# Greasy strands and charged loops: a minibinder on a PUA-like domain

This site sets a mixed chemical problem. One part is a greasy, strand-built patch that wants water-shedding side chains. Around it lie exposed backbone groups, an acidic residue and a run of basic ones, all of which need polar partners. A small binder has to satisfy both kinds of surface at once.

## The target surface and the starting binder

The target is the RNA-binding PUA-like domain-containing protein annotated as rRNA small subunit methyltransferase F, from a Candidatus Woesearchaeota archaeon. The structures and binding effects described here are all computed; none has been measured.

Target sequence: MIIKNAEVLNSKKIKQILKILQNQWGYPEKFDYGFLQKENDIFLVTKDIDKIDLNEVNVNSLGLYFGELRHEQLRLSIEGSQIIGKKASKNVISLNDEQLQQWLKGDNITLTTSAENNSFVLIKNNKDFFGCGRIKDGLLLNFVPKSRRMSISRI

Starting binder, 90 residues: SERYRALYERVYEVARVFHRAQGGQLDTDGRLELHARLMALGAALPPSLTFEITNILPVETGTLYVNVAVLDRATKEILDKEVIRIRPDD

Structure prediction before any mutation:
């Protein structure tokens, strides 16, 4: 099935995304980039994307998968978390190397954290970021999509 | 897999050259540019196939990981996946 309803987001909708990033992760900056939205999927693109017929191209060919937007909440991809996490001021969870291996395979992680229950969190190992999850009753739920999970023998 | 080696070797070479030209580091602009360069490689595939670059992941050690998925163009079924590693001195 071809999904044709991709949209280049205007400045108002970009501002809404930036507000969500500030609320969820304390991200302070404005972007000098564009966003495409196809259904709930958000892609980061150059601001020069205006003239492409989006019904004829796969949006993954135009930019970086940024994350999923549902109910005014963002679940960032690994690439999105690398972009946002460097300047995030809250809701960041550090994993050790063994937990990171579990995480990158798609597993949920049992852990103790000061992060509030039900909060959306970014996943950090050392200085690098590896996606997004949600804290639920002592469990870190893994939001990395199955198609984007990776097997890394070393980082 | 070995079946798509030609694509994976081309992805490696493009990413390696670009990564080195960027001093072994990629910011957001670099990720966007590399992604565009890699997607231009699609002309090398048979018409029944396509591919996606599903991650461009520079890490603190200077290594760059590029994830590639090969898909059936009609069905969108993932036929193969590969994680391509570019070391800082490659």
């Amino acid at each position: 099935m071809i999904i044709k309803n991709a949209e280049v987001l205007n400045s108002k909708k970009i501002k809404q995304i930036l507000k969500i990033l500030q609320n969820q992760w304390g991200y302070p900056e404005k972007f000098d980039y564009g966003f495409l939205q196809k259904e709930n999927d958000i892609f980061l693109v150059t601001k020069d994307i205006d003239k492409i017929d989006l019904n004829e191209v796969n949006v993954n060919s135009l930019g970086l998968y940024f994350g999923e937007l549902r109910h005014e909440q963002l679940r960032l991809s690994i690439e999105g978390s690398q972009i946002i996490g460097k300047k995030a001021s809250k809701n960041v969870i550090s994993l050790n190397d063994e937990q990171l291996q579990q995480w990158l395979k798609g597993d949920n992680i049992t852990l103790t954290t000061s992060a509030e229950n039900n909060s959306f969190v970014l996943i950090k190992n050392n200085k690098d970021f590896f996606g997004c999850g949600r804290i639920k009753d002592g469990l870190l739920l893994n939001f990395v999509p199955k198609s984007r999970r990776m097997s890394i023998s070393r980082i | 897999s070995e079946r798509y080696r030609a694509l994976y070797e081309r992805v490696y070479e493009v990413a390696r050259v670009f990564h080195r030209a960027q001093g072994g580091q990629l910011d957001t602009d670099g990720r966007l540019e590399l992604h565009a360069r890699l997607m231009a490689l699609g002309a090398a595939l048979p018409p029944s196939l396509t591919f996606e670059i599903t991650n461009i992941l520079p890490v603190e050690t200077g290594t760059l990981y590029v994830n590639v998925a090969v898909l059936d163009r009609a069905t969108k079924e993932i036929l193969d996946k590969e994680v391509i590693r570019i070391r800082p001195d490659d």

On the target, Tyr33, Leu44, Val45 and Leu64 form the greasy patch. Asp128 supplies negative charge, while Lys146, Arg148 and Arg149 supply positive charge. Met150, Ile152 and Ile155 add a second hydrophobic area.

The binder lays its helix 2 on the first patch, with Leu32 packed against all four residues. Its strand 1 runs near target residues Ile78, Glu79 and Arg148, and the loop after it reaches Asp128. Strands 2 and 3 face Met150 and Ile152.

## Helix 2 and the Asp128 loop

The first variant carries two swaps, Thr28→Pro and Val59→Gln, and is a much poorer predicted binder than the starting design, which remains the parent. In the parent, Thr28 in helix 2 packs on target Tyr33, and Val59 in the loop packs on Asp128 and Ile155. The model cannot place the variant reliably, so its new contacts are unreadable. Proline tends to disturb helices, which may contribute, but the two swaps are not separated.

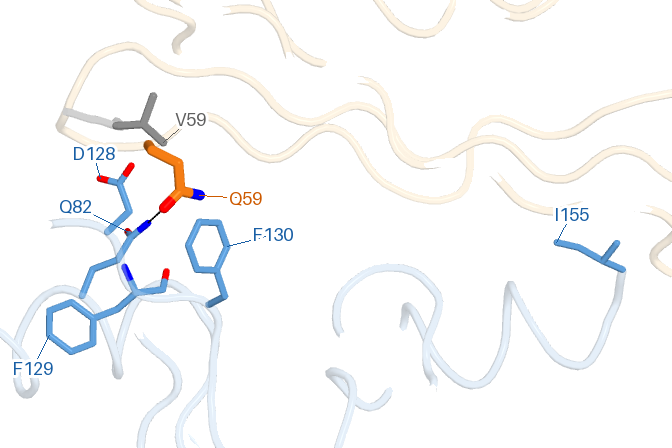
Close-up of Val59→Gln near target residues Gln82, Asp128, Phe130 and Ile155, with the old side chain gray, the new one orange and the target's residues blue. Here and below, any dashes link polar atoms that lie close in one sampled model; only those that persist from model to model count as bonds in the text.

The next variant combines His35→Asn in helix 2 with Asn67→Lys in strand 2. Computed binding goes down sharply, and the parent is kept. His35's side chain had hydrogen-bonded to the backbone of target Asn60 and Gly63 while packing on Gly63 and Leu64; Asn67 had packed on Met150. Again the variant has no dependable placement. Asparagine is shorter than histidine and may not reach the same backbone groups, though Lys67 could equally be at fault.

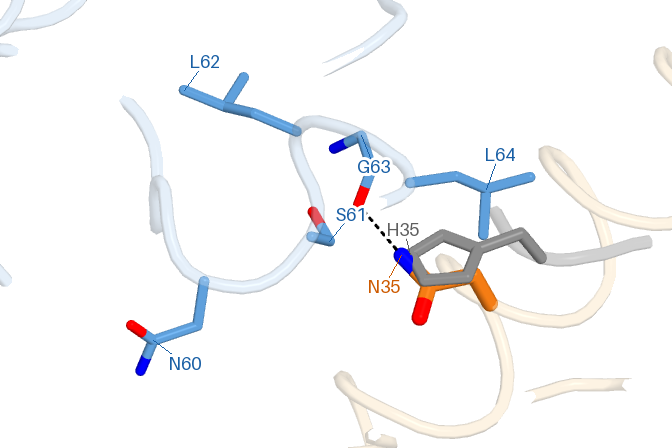
Close-up of His35→Asn beside target residues Asn60, Ser61, Gly63 and Leu64.

## Strand 1 beside Arg148

Two strand 1 swaps come next: Glu52→Gln and Asn55→Gln. The pair outperforms the parent in silico and becomes the new parent. Glu52 had packed on target Asn60, a contact that Gln52 does not keep. Asn55 had only grazed Ile78, Glu79 and Met150, whereas the side chain of Gln55 hydrogen-bonds to the backbone of Arg148 and packs on that residue. The extra length of glutamine plausibly helps it reach, but the gain belongs to the pair. It comes despite Leu57 losing its packing on Gln82 and Phe130.

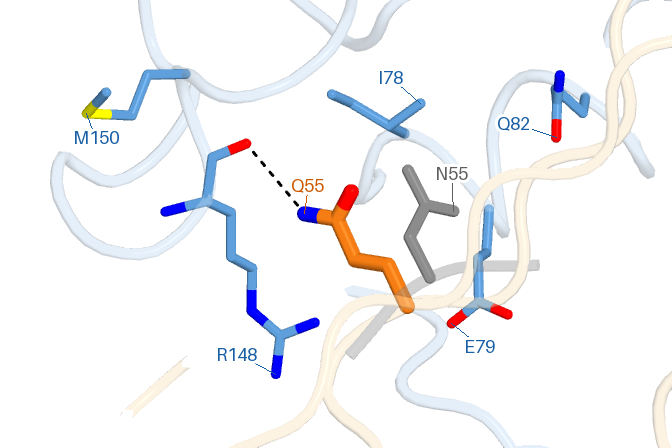
Close-up of Asn55→Gln near target residues Ile78, Glu79, Arg148 and Met150.

A fourfold variant follows: Arg31→Tyr and Ala40→Lys in helix 2, Glu60→Leu in the loop, and Tyr65→Leu in strand 2. The modelled interaction gets much weaker, so the parent stands. Tyr31 still packs on target Leu64 and adds Gln82 and Ile83, and position 40 touches nothing steadily before or after. Leu60 loses the backbone hydrogen bond to Asp128 and the packing on Lys127. Leu65 gives up Tyr65's packing on Ile152 and only brushes Met150. Losing the aromatic ring at 65 is one possible cause among the four swaps.

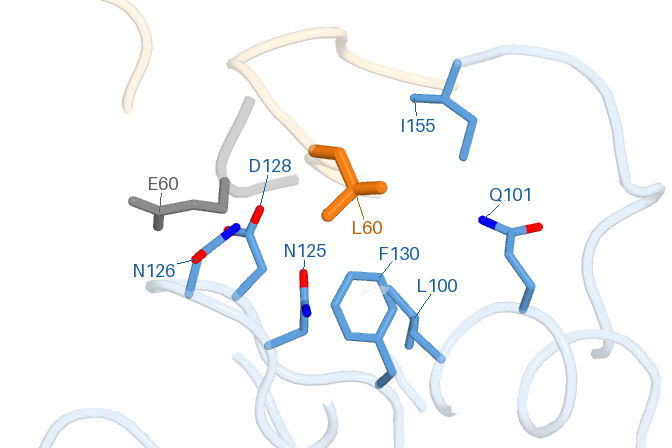
Close-up of Glu60→Leu near target residues Asn125, Asn126 and Asp128, with the old binder laid onto the new pose.

## The Met150 side and the Ser61 edge

Val83→Phe, a single swap in strand 3, is a poorer predicted binder, and the parent is retained. Val83 barely meets target Ser151; Phe83 packs on Met150 and Arg154. On contacts alone this looks like an improvement, so they do not explain the loss. A larger side chain can carry costs that a contact list does not show.

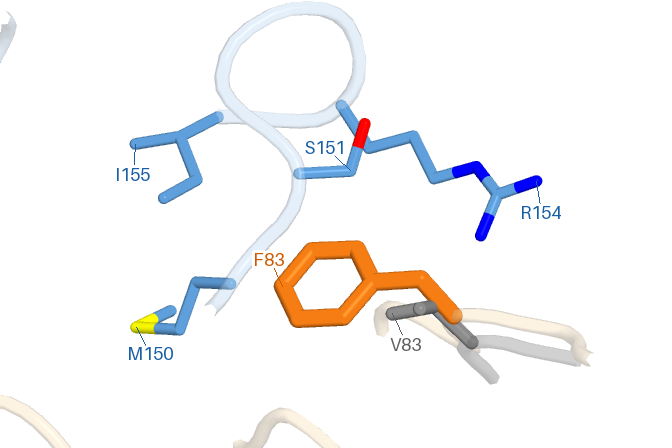
Close-up of Val83→Phe beside target residues Met150, Ser151 and Arg154.

Met39→Phe, in helix 2, is likewise predicted to weaken binding and is not carried forward. In the parent, Met39 has no steady target contact. Phe39 packs on target Asn58 and Ser61, both polar, so the added greasy surface may gain little there. Why the result is worse rather than merely unchanged is not clear from the contacts.

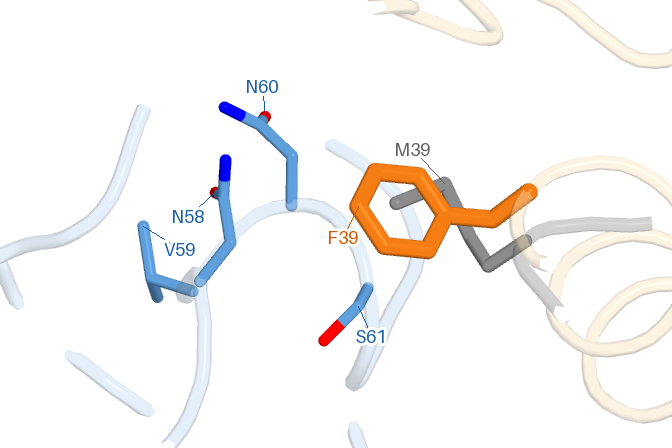
Close-up of Met39→Phe near target residues Asn58, Asn60 and Ser61.

## The Tyr33–Leu64 patch

Leu32→Trp changes the side chain in helix 2 that packs on target Tyr33, Val45, Thr46 and Leu64. The variant underperforms by a wide margin in silico, leaving the parent in place. Its pose is too uncertain for Trp32's contacts to be read. Tryptophan is much bulkier than leucine, so poor fit is a reasonable inference.

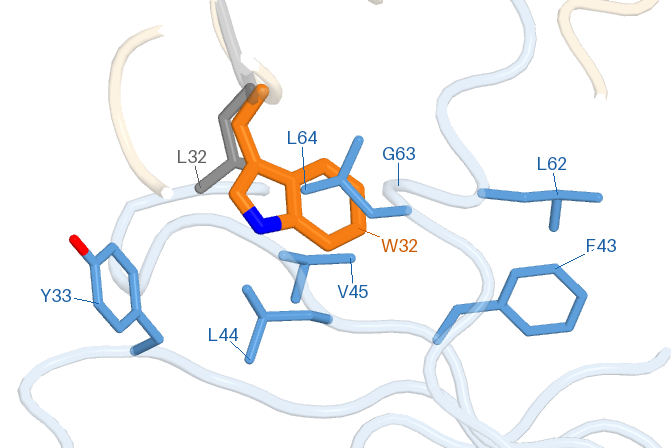
Close-up of Leu32→Trp near target residues Tyr33, Leu44, Val45 and Leu64, with the variant laid onto the earlier design's pose.

The following variant makes four swaps: Asp29→Trp, Leu32→Tyr and His35→Ser in helix 2, with Tyr65→Ser in strand 2. It is a far poorer predicted binder, and the parent carries on. In the parent, Asp29 hydrogen-bonds to target Tyr33, Leu32 fills the greasy patch, His35's side chain hydrogen-bonds to the backbone of Gly63, and Tyr65 packs on Ile152. No replacement can be located with confidence. Serine at 35 and 65 removes much of the side chain at both sites, a likely handicap, but the blame cannot be divided.

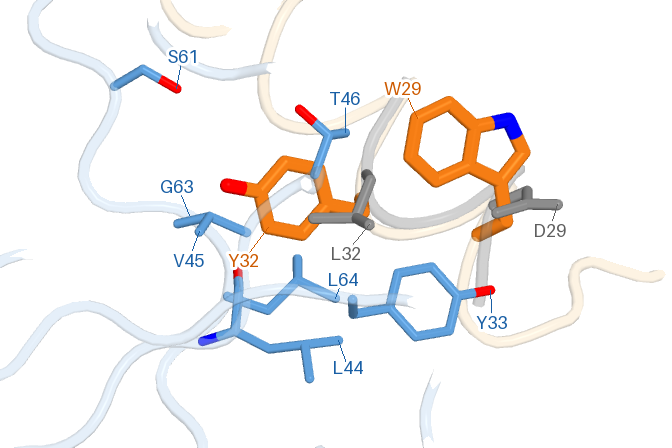
Close-up of Leu32→Tyr and Asp29→Trp near target residues Tyr33, Leu44, Val45 and Leu64, with the variant laid onto the earlier design's pose.

## From Ile83 to Asp128

Here Thr28→Ile in helix 2, Val59→Glu in the loop, and Thr63→Leu and Tyr65→Phe in strand 2 are made together. The set is predicted to strengthen binding and becomes the parent. Ile28 keeps the packing on target Tyr33 and adds Ile83. Glu59 sits near the like-charged Asp128 but forms a salt bridge with Arg154. Phe65 exchanges Ile152 for Met150 and Arg154, while position 63 has no steady contact either way. The added greasy and charge-paired contacts fit the gain, with no single swap isolated.

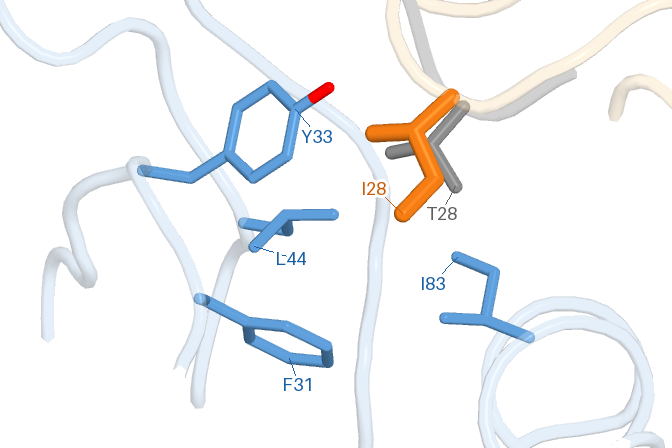
Close-up of Thr28→Ile near target residues Tyr33, Leu44 and Ile83.

Pro58→Ser, at the end of strand 1, is tested alone. Computed binding goes up again, and this variant is the new parent. Pro58's backbone had hydrogen-bonded to target Gln82; Ser58 instead hydrogen-bonds to Asp128, and the neighbouring Leu57 takes up the backbone bond to Gln82. Phe65 also gains packing on Ile155, while Glu60 loses Lys127. A polar serine beside an acidic residue is a sensible match and probably helps.

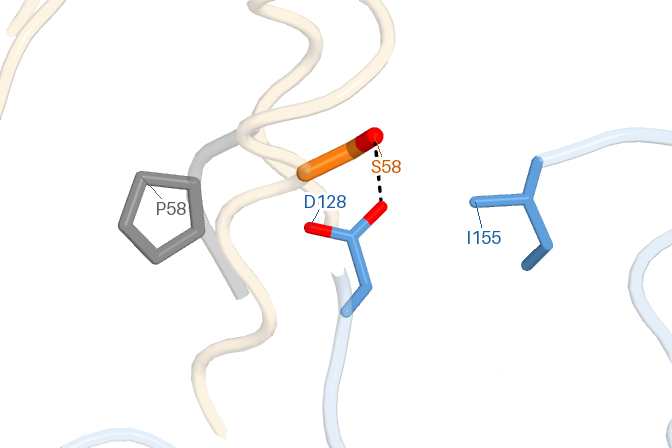
Close-up of Pro58→Ser near target residues Asp128 and Ile155, with the old binder laid onto the new pose.

## The greasy patch and its polar rim

Leu32→Phe, Ala36→Phe, Gln55→Phe and Glu59→Leu add hydrophobic bulk at four places. Together they make a poorer predicted binder, and the parent holds. Phe32 packs on target Tyr33, Leu44, Val45, Thr46 and Leu64, Phe36 reaches Leu62, and Phe55 packs on Leu64. Against this, Leu59 loses Glu59's salt bridge, now with Lys86, and Asp29 no longer packs on Tyr33. The lost charge pair may outweigh the extra greasy contact, though the swaps cannot be told apart.

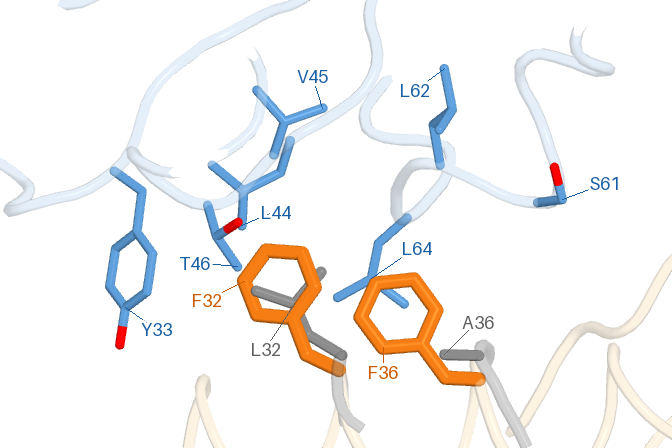
Close-up of Leu32→Phe and Ala36→Phe near target residues Tyr33, Val45, Leu62 and Leu64.

Another four-part variant has Glu60→Asn, Thr61→Val and Ile78→Thr in loops, plus Arg85→Met in strand 3. The modelled interaction becomes far weaker, and the parent is unchanged. Glu60 had packed on target Asn126 and made a backbone hydrogen bond to Asp128, Thr61 had packed on Ile155, and Ile78 on Lys146 and Ser147; Arg85 had no steady contact. The variant's own contacts are not trustworthy. Thr78 is less greasy than isoleucine and may pack less well, but that is only one candidate.

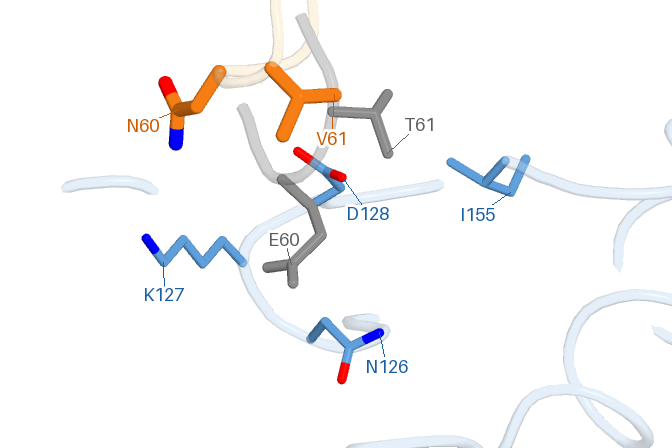
Close-up of Glu60→Asn and Thr61→Val near target residues Asn126, Lys127, Asp128 and Ile155, with the variant laid onto the earlier design's pose.

Leu32→Tyr now appears with Leu57→Asn, Ser58→His and Asn67→Val. Computed binding is about the same, so the parent is kept. Tyr32 loses target Tyr33 and Leu64 but packs on Leu44, Val45, Thr46 and Leu62, and its side chain hydrogen-bonds to Leu62's backbone. Asn57 keeps the backbone bond to Gln82. His58 trades its hydrogen bond for packing on Asp128, Phe130 and Ile155; Val67 trades one to Ser147's backbone for packing on Arg148 and Arg149. Gains and losses may roughly cancel.

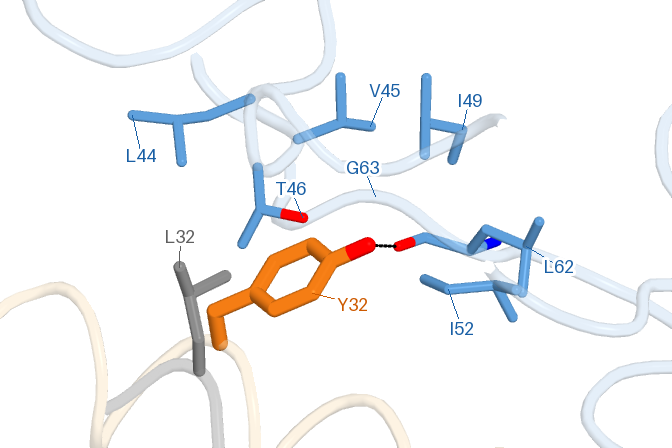
Close-up of Leu32→Tyr near target residues Leu44, Val45, Thr46 and Leu62.

## The basic stretch and the Asn126–Asp128 loop

Lys81→Leu, in strand 3, leaves predicted binding essentially level, and the parent stays. Lys81's side chain had hydrogen-bonded to the backbone of target Lys146 and Arg149. Leu81 loses both bonds but still packs on Ser147. That retained packing, away from any need to place a positive charge near basic residues, may offset the loss.

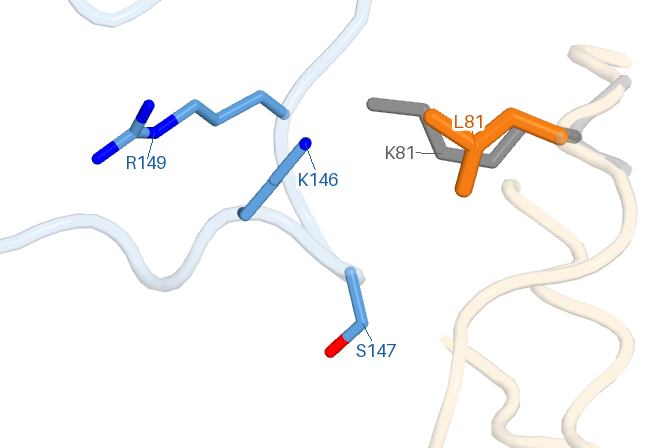
Close-up of Lys81→Leu near target residues Lys146, Ser147 and Arg149.

Asp29→Ser in helix 2 and Glu60→Val in the loop are made together, with little predicted change; the parent is again retained. Ser29 drops the packing on target Tyr33 but keeps the hydrogen bond. Val60 loses the backbone bond to Asp128 and the packing on Asn126, and packs on Lys127 instead. The preserved bond at 29 may help explain the tolerance.

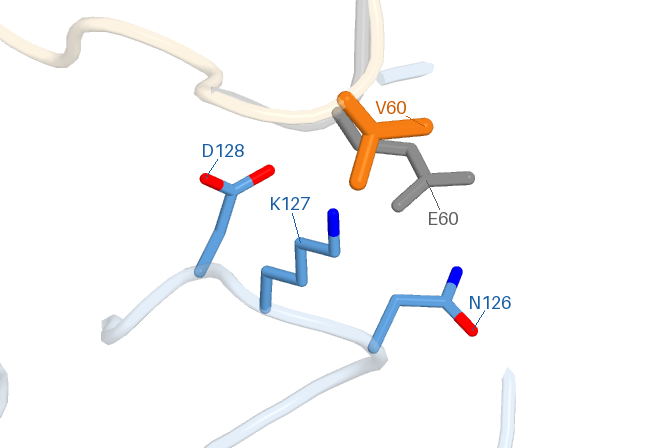
Close-up of Glu60→Val near target residues Asn126, Lys127 and Asp128.

The best design overall is therefore the Pro58→Ser variant, which also carries Gln52, Gln55, Ile28, Glu59, Leu63 and Phe65. It is a far better predicted binder than the starting design.

Final binder sequence: SERYRALYERVYEVARVFHRAQGGQLDIDGRLELHARLMALGAALPPSLTFQITQILSEETGLLFVNVAVLDRATKEILDKEVIRIRPDD

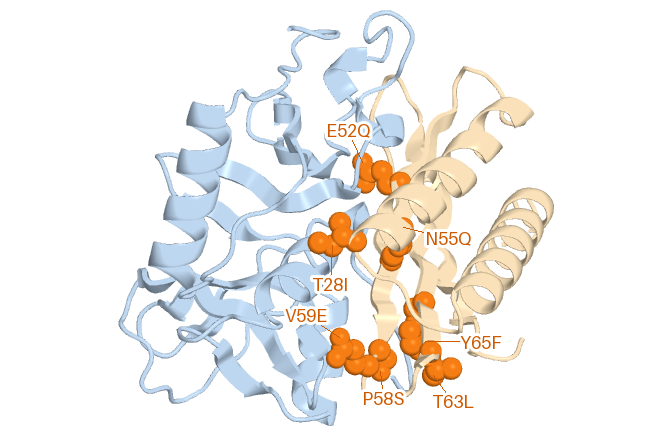
The whole final complex, with the target pale blue, the binder pale orange and the side chains that differ from the start shown as orange spheres.

## What this target wants from a binder

The predictions favor a medium-sized greasy side chain at binder position 32, facing target Tyr33, Val45 and Leu64. Leucine serves best here: tryptophan alone does great harm, while tyrosine is tolerated in one combination but not another. Isoleucine at 28 suits the neighbouring Tyr33 and Ile83, though its benefit was seen only in company.

Around that patch, keep polar partners. At 29, a side chain that can hydrogen-bond to Tyr33 looks useful, and serine can stand in for aspartate. Histidine at 35 looks worth keeping for target Gly63's backbone, since both shorter replacements belonged to failing combinations.

Near Asp128, serine at 58 has the clearest support, having improved the prediction alone. Glutamate at 59 can pair with Lys86 or Arg154, and glutamine at 55 is also favored, but both rest on grouped swaps. An aromatic ring at 65 suits the Met150–Ile155 area; leucine and serine there appeared only in much poorer groups. Position 81 is more forgiving.

Avoid adding bulk merely to collect contacts: phenylalanine at 39 or 83 touches more of the target, yet each is predicted to weaken binding. Proline at 28 is also best avoided, with the caution that it was never tried alone.